Researcher: The binder covers a patch of helices, with neighbouring loops and strands, on a GntR family transcriptional regulator from Kocuria.

The target is: MTPRQDGRPIFMVLADQIADDILQGNYPVDSAVPSTNELAAFYRINPATAGKALGRLVDQGVVERRRGIGTFVAADGPDILRAQRREAFHEDFIQPAVAEARRLGLTLDDMVALIRKVSP

The starting minibinder, 78 residues long, is: SALEAFREAQEEFDELIEDIEQYPPGEEPYEILSKAGKLHEDVYDDLDDPEMLAEYAEQWLELARQFREYLARKAAEQ

Predicted structure:
Amino acid sequence: MTPRQDGRPIFMVLADQIADDILQGNYPVDSAVPSTNELAAFYRINPATAGKALGRLVDQGVVERRRGIGTFVAADGPDILRAQRREAFHEDFIQPAVAEARRLGLTLDDMVALIRKVSP
Amino acid sequence: SALEAFREAQEEFDELIEDIEQYPPGEEPYEILSKAGKLHEDVYDDLDDPEMLAEYAEQWLELARQFREYLARKAAEQ
């Protein structure tokens, strides 16, 4: 879906989509990510907004600048992303699931059973 | 400090264009926005260089001035 659907600033949603591509292996460690203007053209968004998205990933240490060449996936970029996603997992997934379970009258045992159904 | 001046100038521009999601190529302000996008990338090469940070701050202030002039012209055309 489009980057705008969750109410967050566009540059944050775009940064998360690039991060997803990194975790999926679409941008391997040490490979170049698209430039600001390439991202703007691809997503049809304001180039300044695309620049903020790349800047966020640099600030997080996920990607790094190589002077005069471009922006590349950092060696520890995927590990940084996984750690950040694990820290956010409770807030982004567990809290909403528990809230909905309470509304539906599901017990803790019910929830554990459901989790086991989908676990690998 | 040069870092503070740079961050204030960058924030000034970012706030000015915060709600603008799209600007197609070929329209008047696109070049300003494209330069801002490139500037967002380039500053990370020089975050520990006070002279470059001062130059980047000047570039941000100039882009903000240009975009405000564009907005004033558009408002006058209404």
């Amino acid at each position: 879906m489009t980057p705008r659907q969750d109410g967050r600033p566009i540059f944050m949603v775009l940064a998360d989509q690039i991060a997803d591509d990194i975790l999926q292996g679409n941008y391997p460690v040490d490979s170049a990510v698209p430039s600001t203007n390439e991202l703007a053209a691809f997503y049809r968004i304001n180039p300044a907004t695309a620049g903020k998205a790349l800047g966020r990933l640099v600030d997080q240490g996920v990607v790094e600048r190589r002077r005069g060449i471009g922006t590349f996936v950092a060696a520890d970029g995927p590990d940084i992303l996984r750690a950040q996603r694990r820290e956010a997992f409770h807030e982004d997934f567990i809290q909403p699931a528990v809230a909905e379970a309470r509304r539906l009258g599901l017990t803790l045992d019910d929830m554990v059973a459901l989790i086991r159904k989908v676990s690998p | 400090s040069a870092l503070e001046a740079f961050r204030e100038a960058q924030e000034e521009f970012d706030e000015l264009i915060e709600d603008i999601e799209q600007y197609p190529p070929g329209e008047e302000p696109y070049e300003i926005l494209s330069k801002a996008g490139k500037l967002h990338e380039d500053v990370y090469d020089d975050l520990d260089d006070p002279e470059m940070l001062a130059e980047y701050a000047e570039q941000w202030l100039e882009l903000a001035r240009q975009f405000r002039e564009y907005l004033a012209r558009k408002a006058a055309e209404q």

Modeller: Every structure and effect on binding here is a computed judgement of a predicted interface, not a measurement. Each variant makes two swaps in the current lead, the best binder design so far.

Researcher: What do Gly37Val and Asp46Ala do?

Modeller: The variant ranks lower than the start and cannot be placed reliably. Binder Gly37, in helix 2, lies close to target Pro47 and Ala48, so valine may crowd them. Alanine cannot keep binder Asp46's salt bridge to target Arg67.

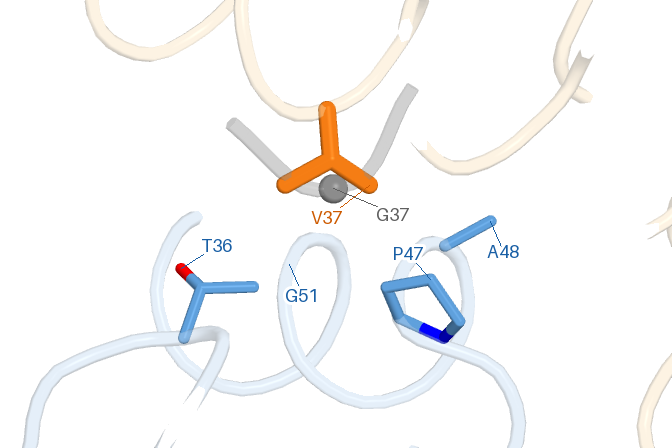
Gly37Val, with the old residue gray, the new one orange, and target Thr36, Pro47, Ala48 and Gly51 blue. In every panel, a dashed line is a polar contact in that particular model; the discussion ignores those that don't recur across predictions.

Researcher: And Ile20Val with Gln22Tyr, in the loop after helix 1?

Modeller: Predicted binding is stronger, making this the current lead. Valine keeps the backbone hydrogen bond to target Asn46. Tyrosine gives up a hydrogen bond to target Arg44's backbone but rests against both Arg44 and Ile45, a surface that may suit a broad ring. Binder Asp19 also gains a salt bridge to target Arg4.

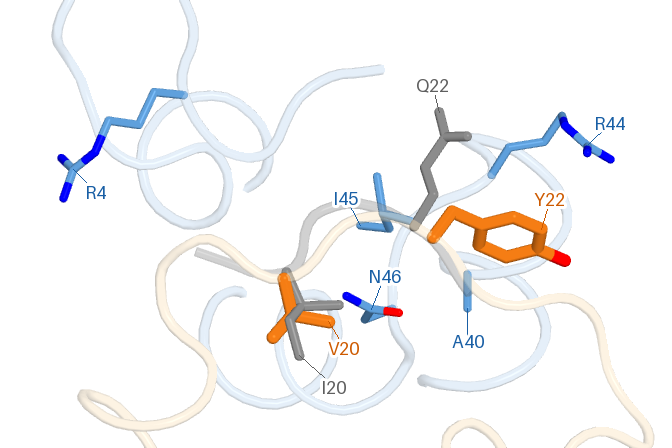
Gln22Tyr and Ile20Val beside target Arg4, Arg44, Ile45 and Asn46.

Researcher: Glu21Pro with Gln59Glu?

Modeller: The ranking hardly moves, so the current lead stays. Proline only grazes target Asn46, where glutamate makes a backbone hydrogen bond. Binder position 59, in helix 3, has no lasting target contact either way.

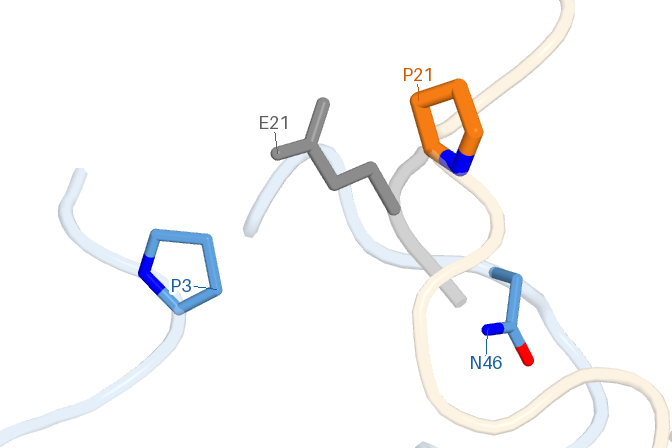
Glu21Pro near target Pro3 and Asn46.

Researcher: What about Glu18Tyr and His40Arg?

Modeller: They are predicted to impair binding greatly, leaving no dependable placement. The binder's loop loses Glu18's salt bridge to target Arg4. Binder His40 lies against target Gly51 and Lys52, where arginine's positive charge may be repelled.

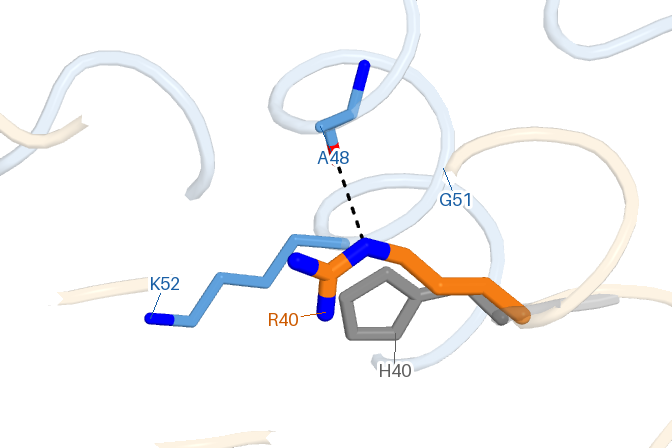
His40Arg with target Ala48, Gly51 and Lys52.

Researcher: Phe13His in helix 1, with Ala36Phe in helix 2?

Modeller: That is expected to be a weaker binder. Histidine loses a faint contact with target Ala48, while the new phenylalanine touches it as alanine does. Binder Leu33's backbone bond to that residue disappears, as do salt bridges to target Arg4, perhaps because the added bulk shifts the binder.

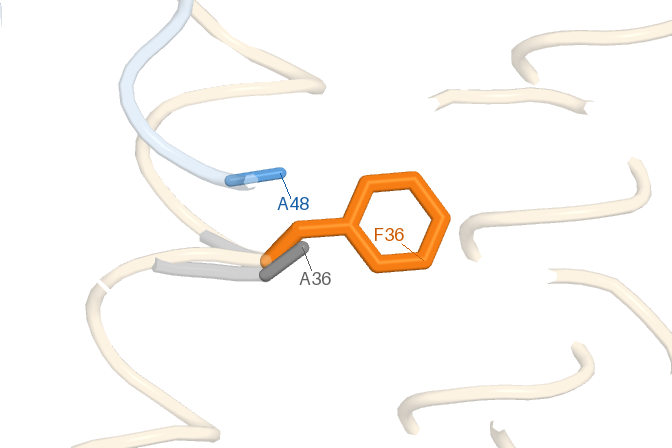
Ala36Phe beside target Ala48.

Researcher: Tyr22Asp with Leu33Gln?

Modeller: This ranks lower, and its placement is uncertain. Binder Leu33, in helix 2, nestles against target Asn46 and Ala48. Both swaps make largely nonpolar contact surfaces polar, which may explain the drop.

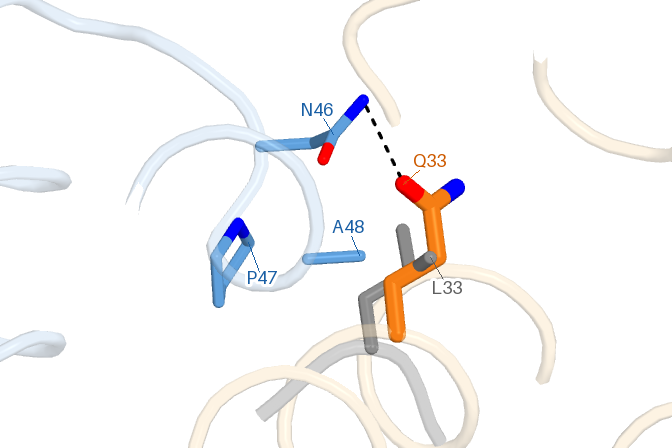
Leu33Gln with target Asn46, Pro47 and Ala48.

Researcher: How do the loop swaps Glu21Gly and Glu27Asp fare?

Modeller: They are predicted to improve binding, and both enter the current lead. Glycine gives up contact with target Pro3 and only brushes Asn46, while binder position 27 stays off the interface. Binder Glu41 gains packing against target Arg65. A more flexible loop may help, but the contacts offer little explanation.

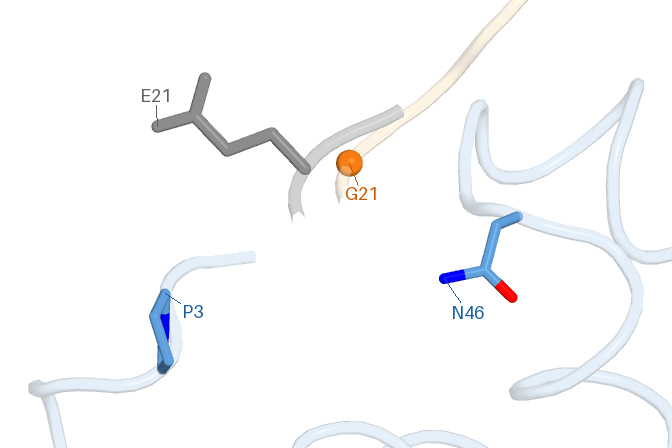
Glu21Gly near target Pro3 and Asn46.

Researcher: Tyr22Gln with Gly26Asn?

Modeller: Predicted binding is much weaker. Glutamine still meets target Arg44 and Ile45, and binder loop position 26 makes no steady contact before or after. Binder Glu41 loses its salt bridge to target Arg65, though nothing local explains why.

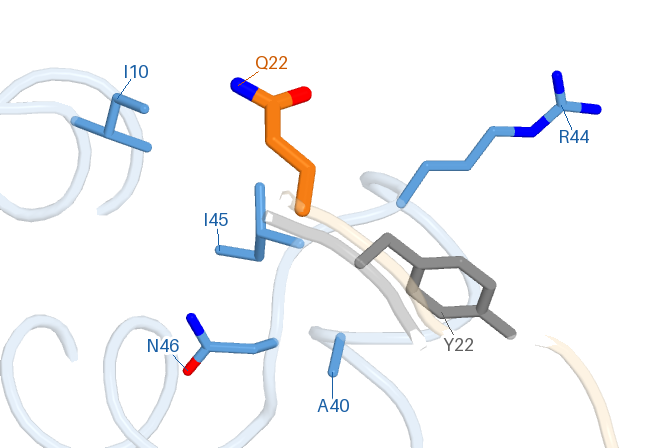
Tyr22Gln among target Ile10, Arg44, Ile45 and Asn46.

Researcher: Ala36Gln and Tyr44Arg, both in helix 2?

Modeller: The pair ranks far lower, without a trustworthy pose. Binder Tyr44 covers target Gly55, Val58 and Asp59, hydrogen bonding to the first and last, a fit arginine probably cannot reproduce. Glutamine may also crowd target Ala48.

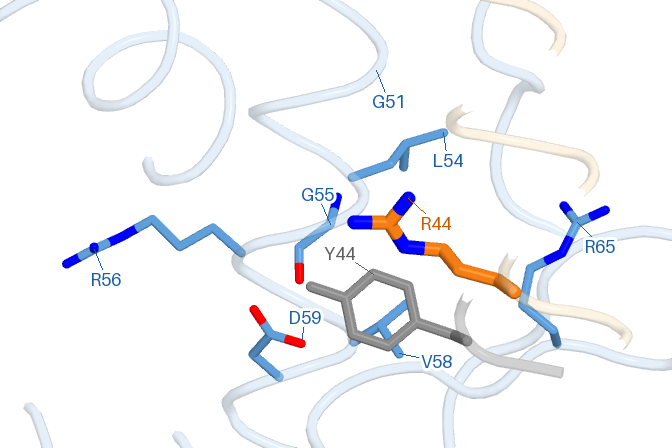
Tyr44Arg with target Gly55, Val58, Asp59 and Arg65.

Researcher: Tyr22Ala with Asp42Ile?

Modeller: This variant is predicted to bind far worse, and its position is unresolved. Alanine removes the ring lying against target Arg44 and Ile45, while isoleucine removes a helix 2 charge paired with target Arg65. Either loss could matter.

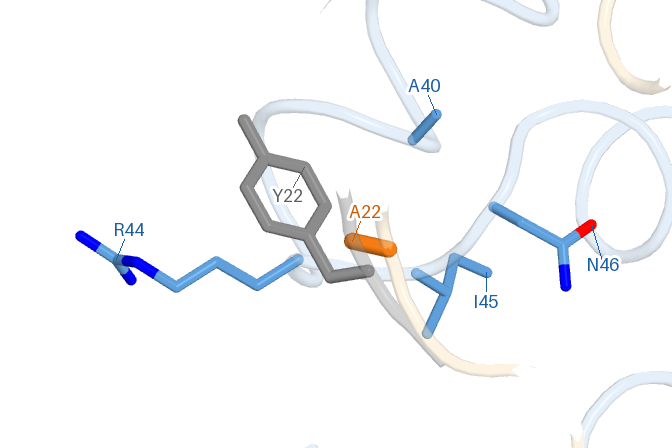
Tyr22Ala near target Ala40, Arg44, Ile45 and Asn46.

Researcher: What happens with Asp14Leu and Leu33His?

Modeller: A much weaker binder is expected. The new helix 1 leucine touches target Lys52 but cannot form aspartate's salt bridge. Histidine keeps the backbone bond to target Ala48, yet its packing moves from Pro47 to Ala48, and the binder's loop rearranges around target Asn46.

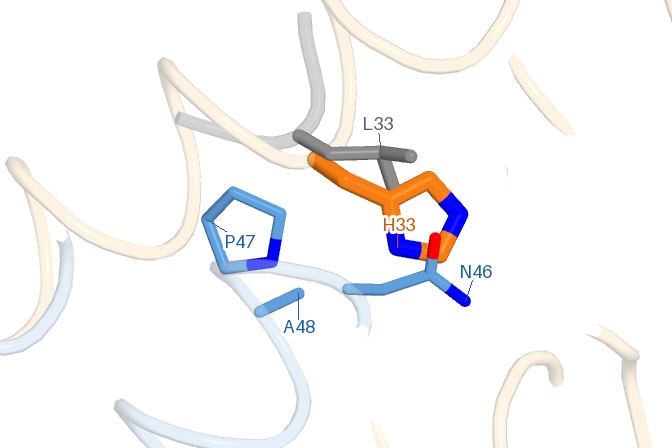
Leu33His beside target Asn46, Pro47 and Ala48.

Researcher: Tyr22Asp with His40Tyr?

Modeller: Predicted binding is weaker. Aspartate only skims target Ile45 and Asn46, losing the ring's packing. Binder Tyr40 extends to target Ala48, but binder Ala36 loses that contact, and Val20 loses its bond to target Asn46.

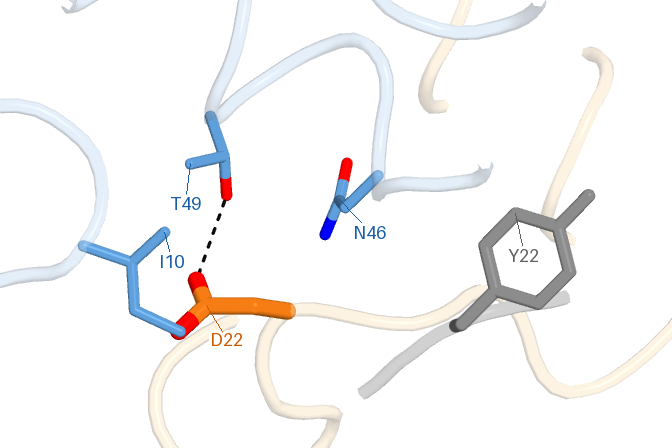
Tyr22Asp, with the old binder laid onto the new pose, near target Ile10, Asn46 and Thr49.

Researcher: Ile17His with Tyr22Leu?

Modeller: It ranks far lower, with no reliable arrangement to inspect. Binder Ile17, in helix 1, lightly touches target Asn46, Ala48 and Thr49. Histidine may be too polar there, or leucine a poor substitute for a flat ring.

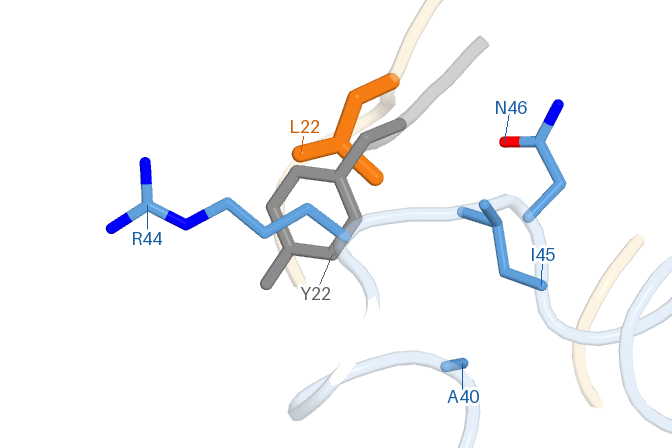
Tyr22Leu with target Ala40, Arg44, Ile45 and Asn46.

Researcher: And Tyr22Gln with His40Tyr?

Modeller: They are predicted to impair binding. Glutamine retains contact with target Arg44 and Ile45 and adds a hydrogen bond. Binder Tyr40 again reaches target Ala48 while binder Ala36 loses it, suggesting that the larger ring displaces its neighbour.

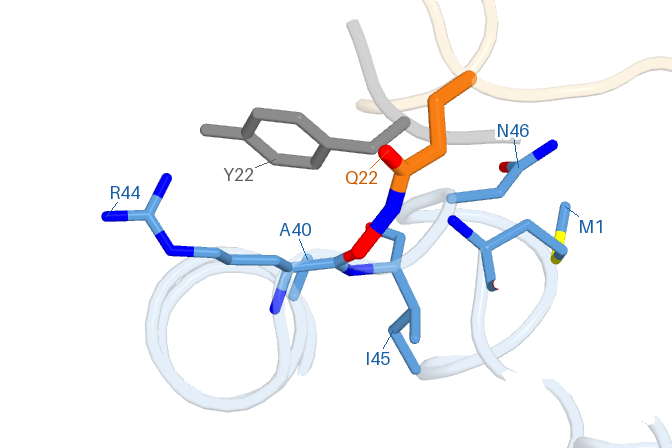
Tyr22Gln near target Met1, Arg44, Ile45 and Asn46.

Researcher: Leu33Trp with Gly37Leu?

Modeller: Predicted binding is far weaker, and no convincing pose emerges. Both binder positions face the target around Pro47, where there is probably too little room for two larger side chains.

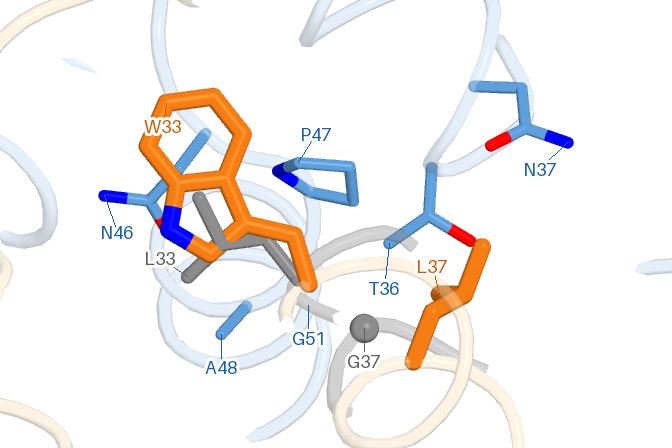
Leu33Trp and Gly37Leu with target Thr36, Asn46, Pro47, Ala48 and Gly51.

Researcher: Ala5Arg with Tyr23Val?

Modeller: This ranks far higher and becomes the current lead. Valine settles against target Asn46, whereas tyrosine has no steady contact. Binder Val20 and Gly21 add packing and backbone bonds, respectively, to that same asparagine, although binder Glu41 loses its hydrogen bonds to target Thr36. Binder position 5, in helix 1, stays off the interface, so a closer-fitting loop is a plausible cause, but neither swap is tested alone.

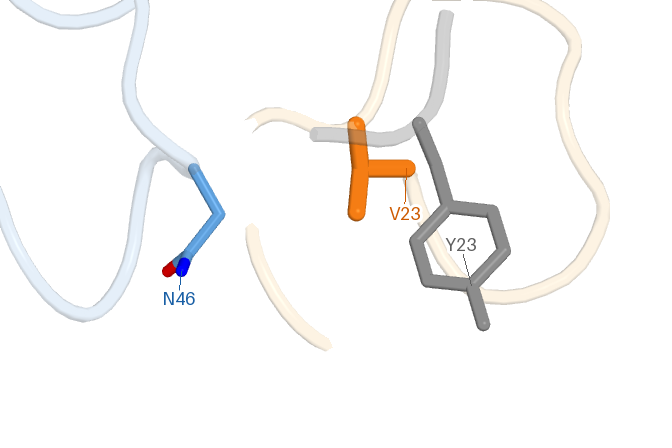
Tyr23Val beside target Asn46.

Researcher: Ile17Tyr with Tyr22Glu?

Modeller: Predicted binding is about the same, so neither is kept. Binder Tyr17 makes fuller contact with target Ala48 and Thr49, while glutamate keeps target Arg44 but loses Ile45. Gain and loss may cancel.

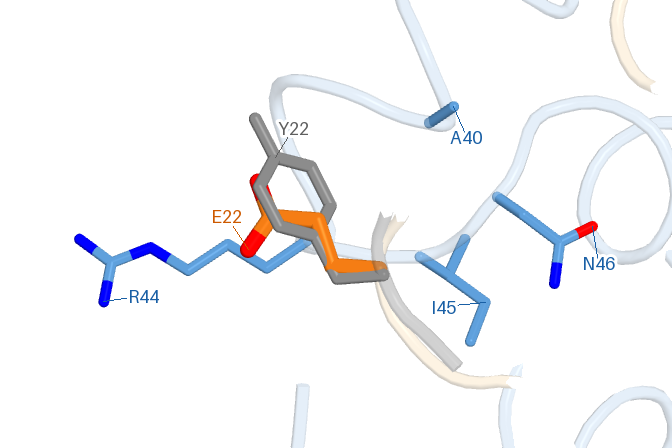
Tyr22Glu with target Ala40, Arg44, Ile45 and Asn46.

Researcher: Which design comes out best overall?

Modeller: The one carrying Ala5Arg, Ile20Val, Glu21Gly, Gln22Tyr, Tyr23Val and Glu27Asp. It ranks far higher than the start, with a confidently predicted interface.

Its sequence is: SALERFREAQEEFDELIEDVGYVPPGDEPYEILSKAGKLHEDVYDDLDDPEMLAEYAEQWLELARQFREYLARKAAEQ

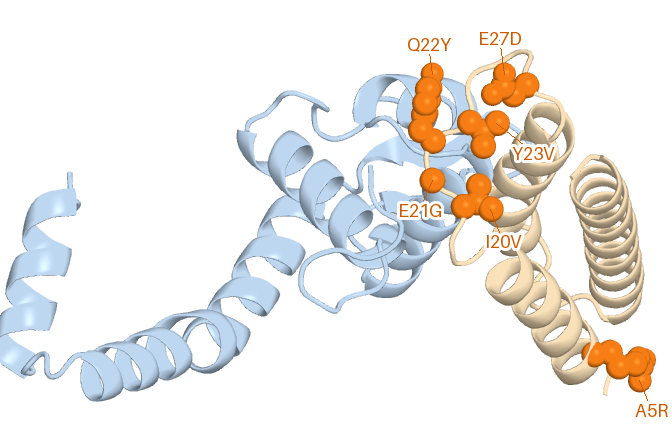
The final complex, with the target pale blue, the binder pale orange and side chains differing from the start as orange spheres.

Researcher: So what does this target want from a binder?

Modeller: The predictions favor a loop fitted around target Asn46, with compact Val20 and Val23 and a flexible Gly21 offering backbone hydrogen bonds. Binder Tyr22 covers target Arg44 and Ile45, though glutamate is tolerated there alongside binder Tyr17.

Along binder helix 2, they favor nonpolar Leu33 and small Ala36 and Gly37 near target Pro47 and Ala48, histidine at 40 against target Gly51 and Lys52, and aromatic Tyr44 over target Gly55, Val58 and Asp59. Binder acids meet the target's basic residues: Asp14 with Lys52, Glu18 with Arg4, Glu41, Asp42 and Asp45 with Arg65, and Asp46 with Arg67.

Because the swaps come in pairs, each preference is an inference. Still, the predictions argue against removing those acids, enlarging binder positions 36, 37 or 40, or putting a polar or bulkier side chain at 33.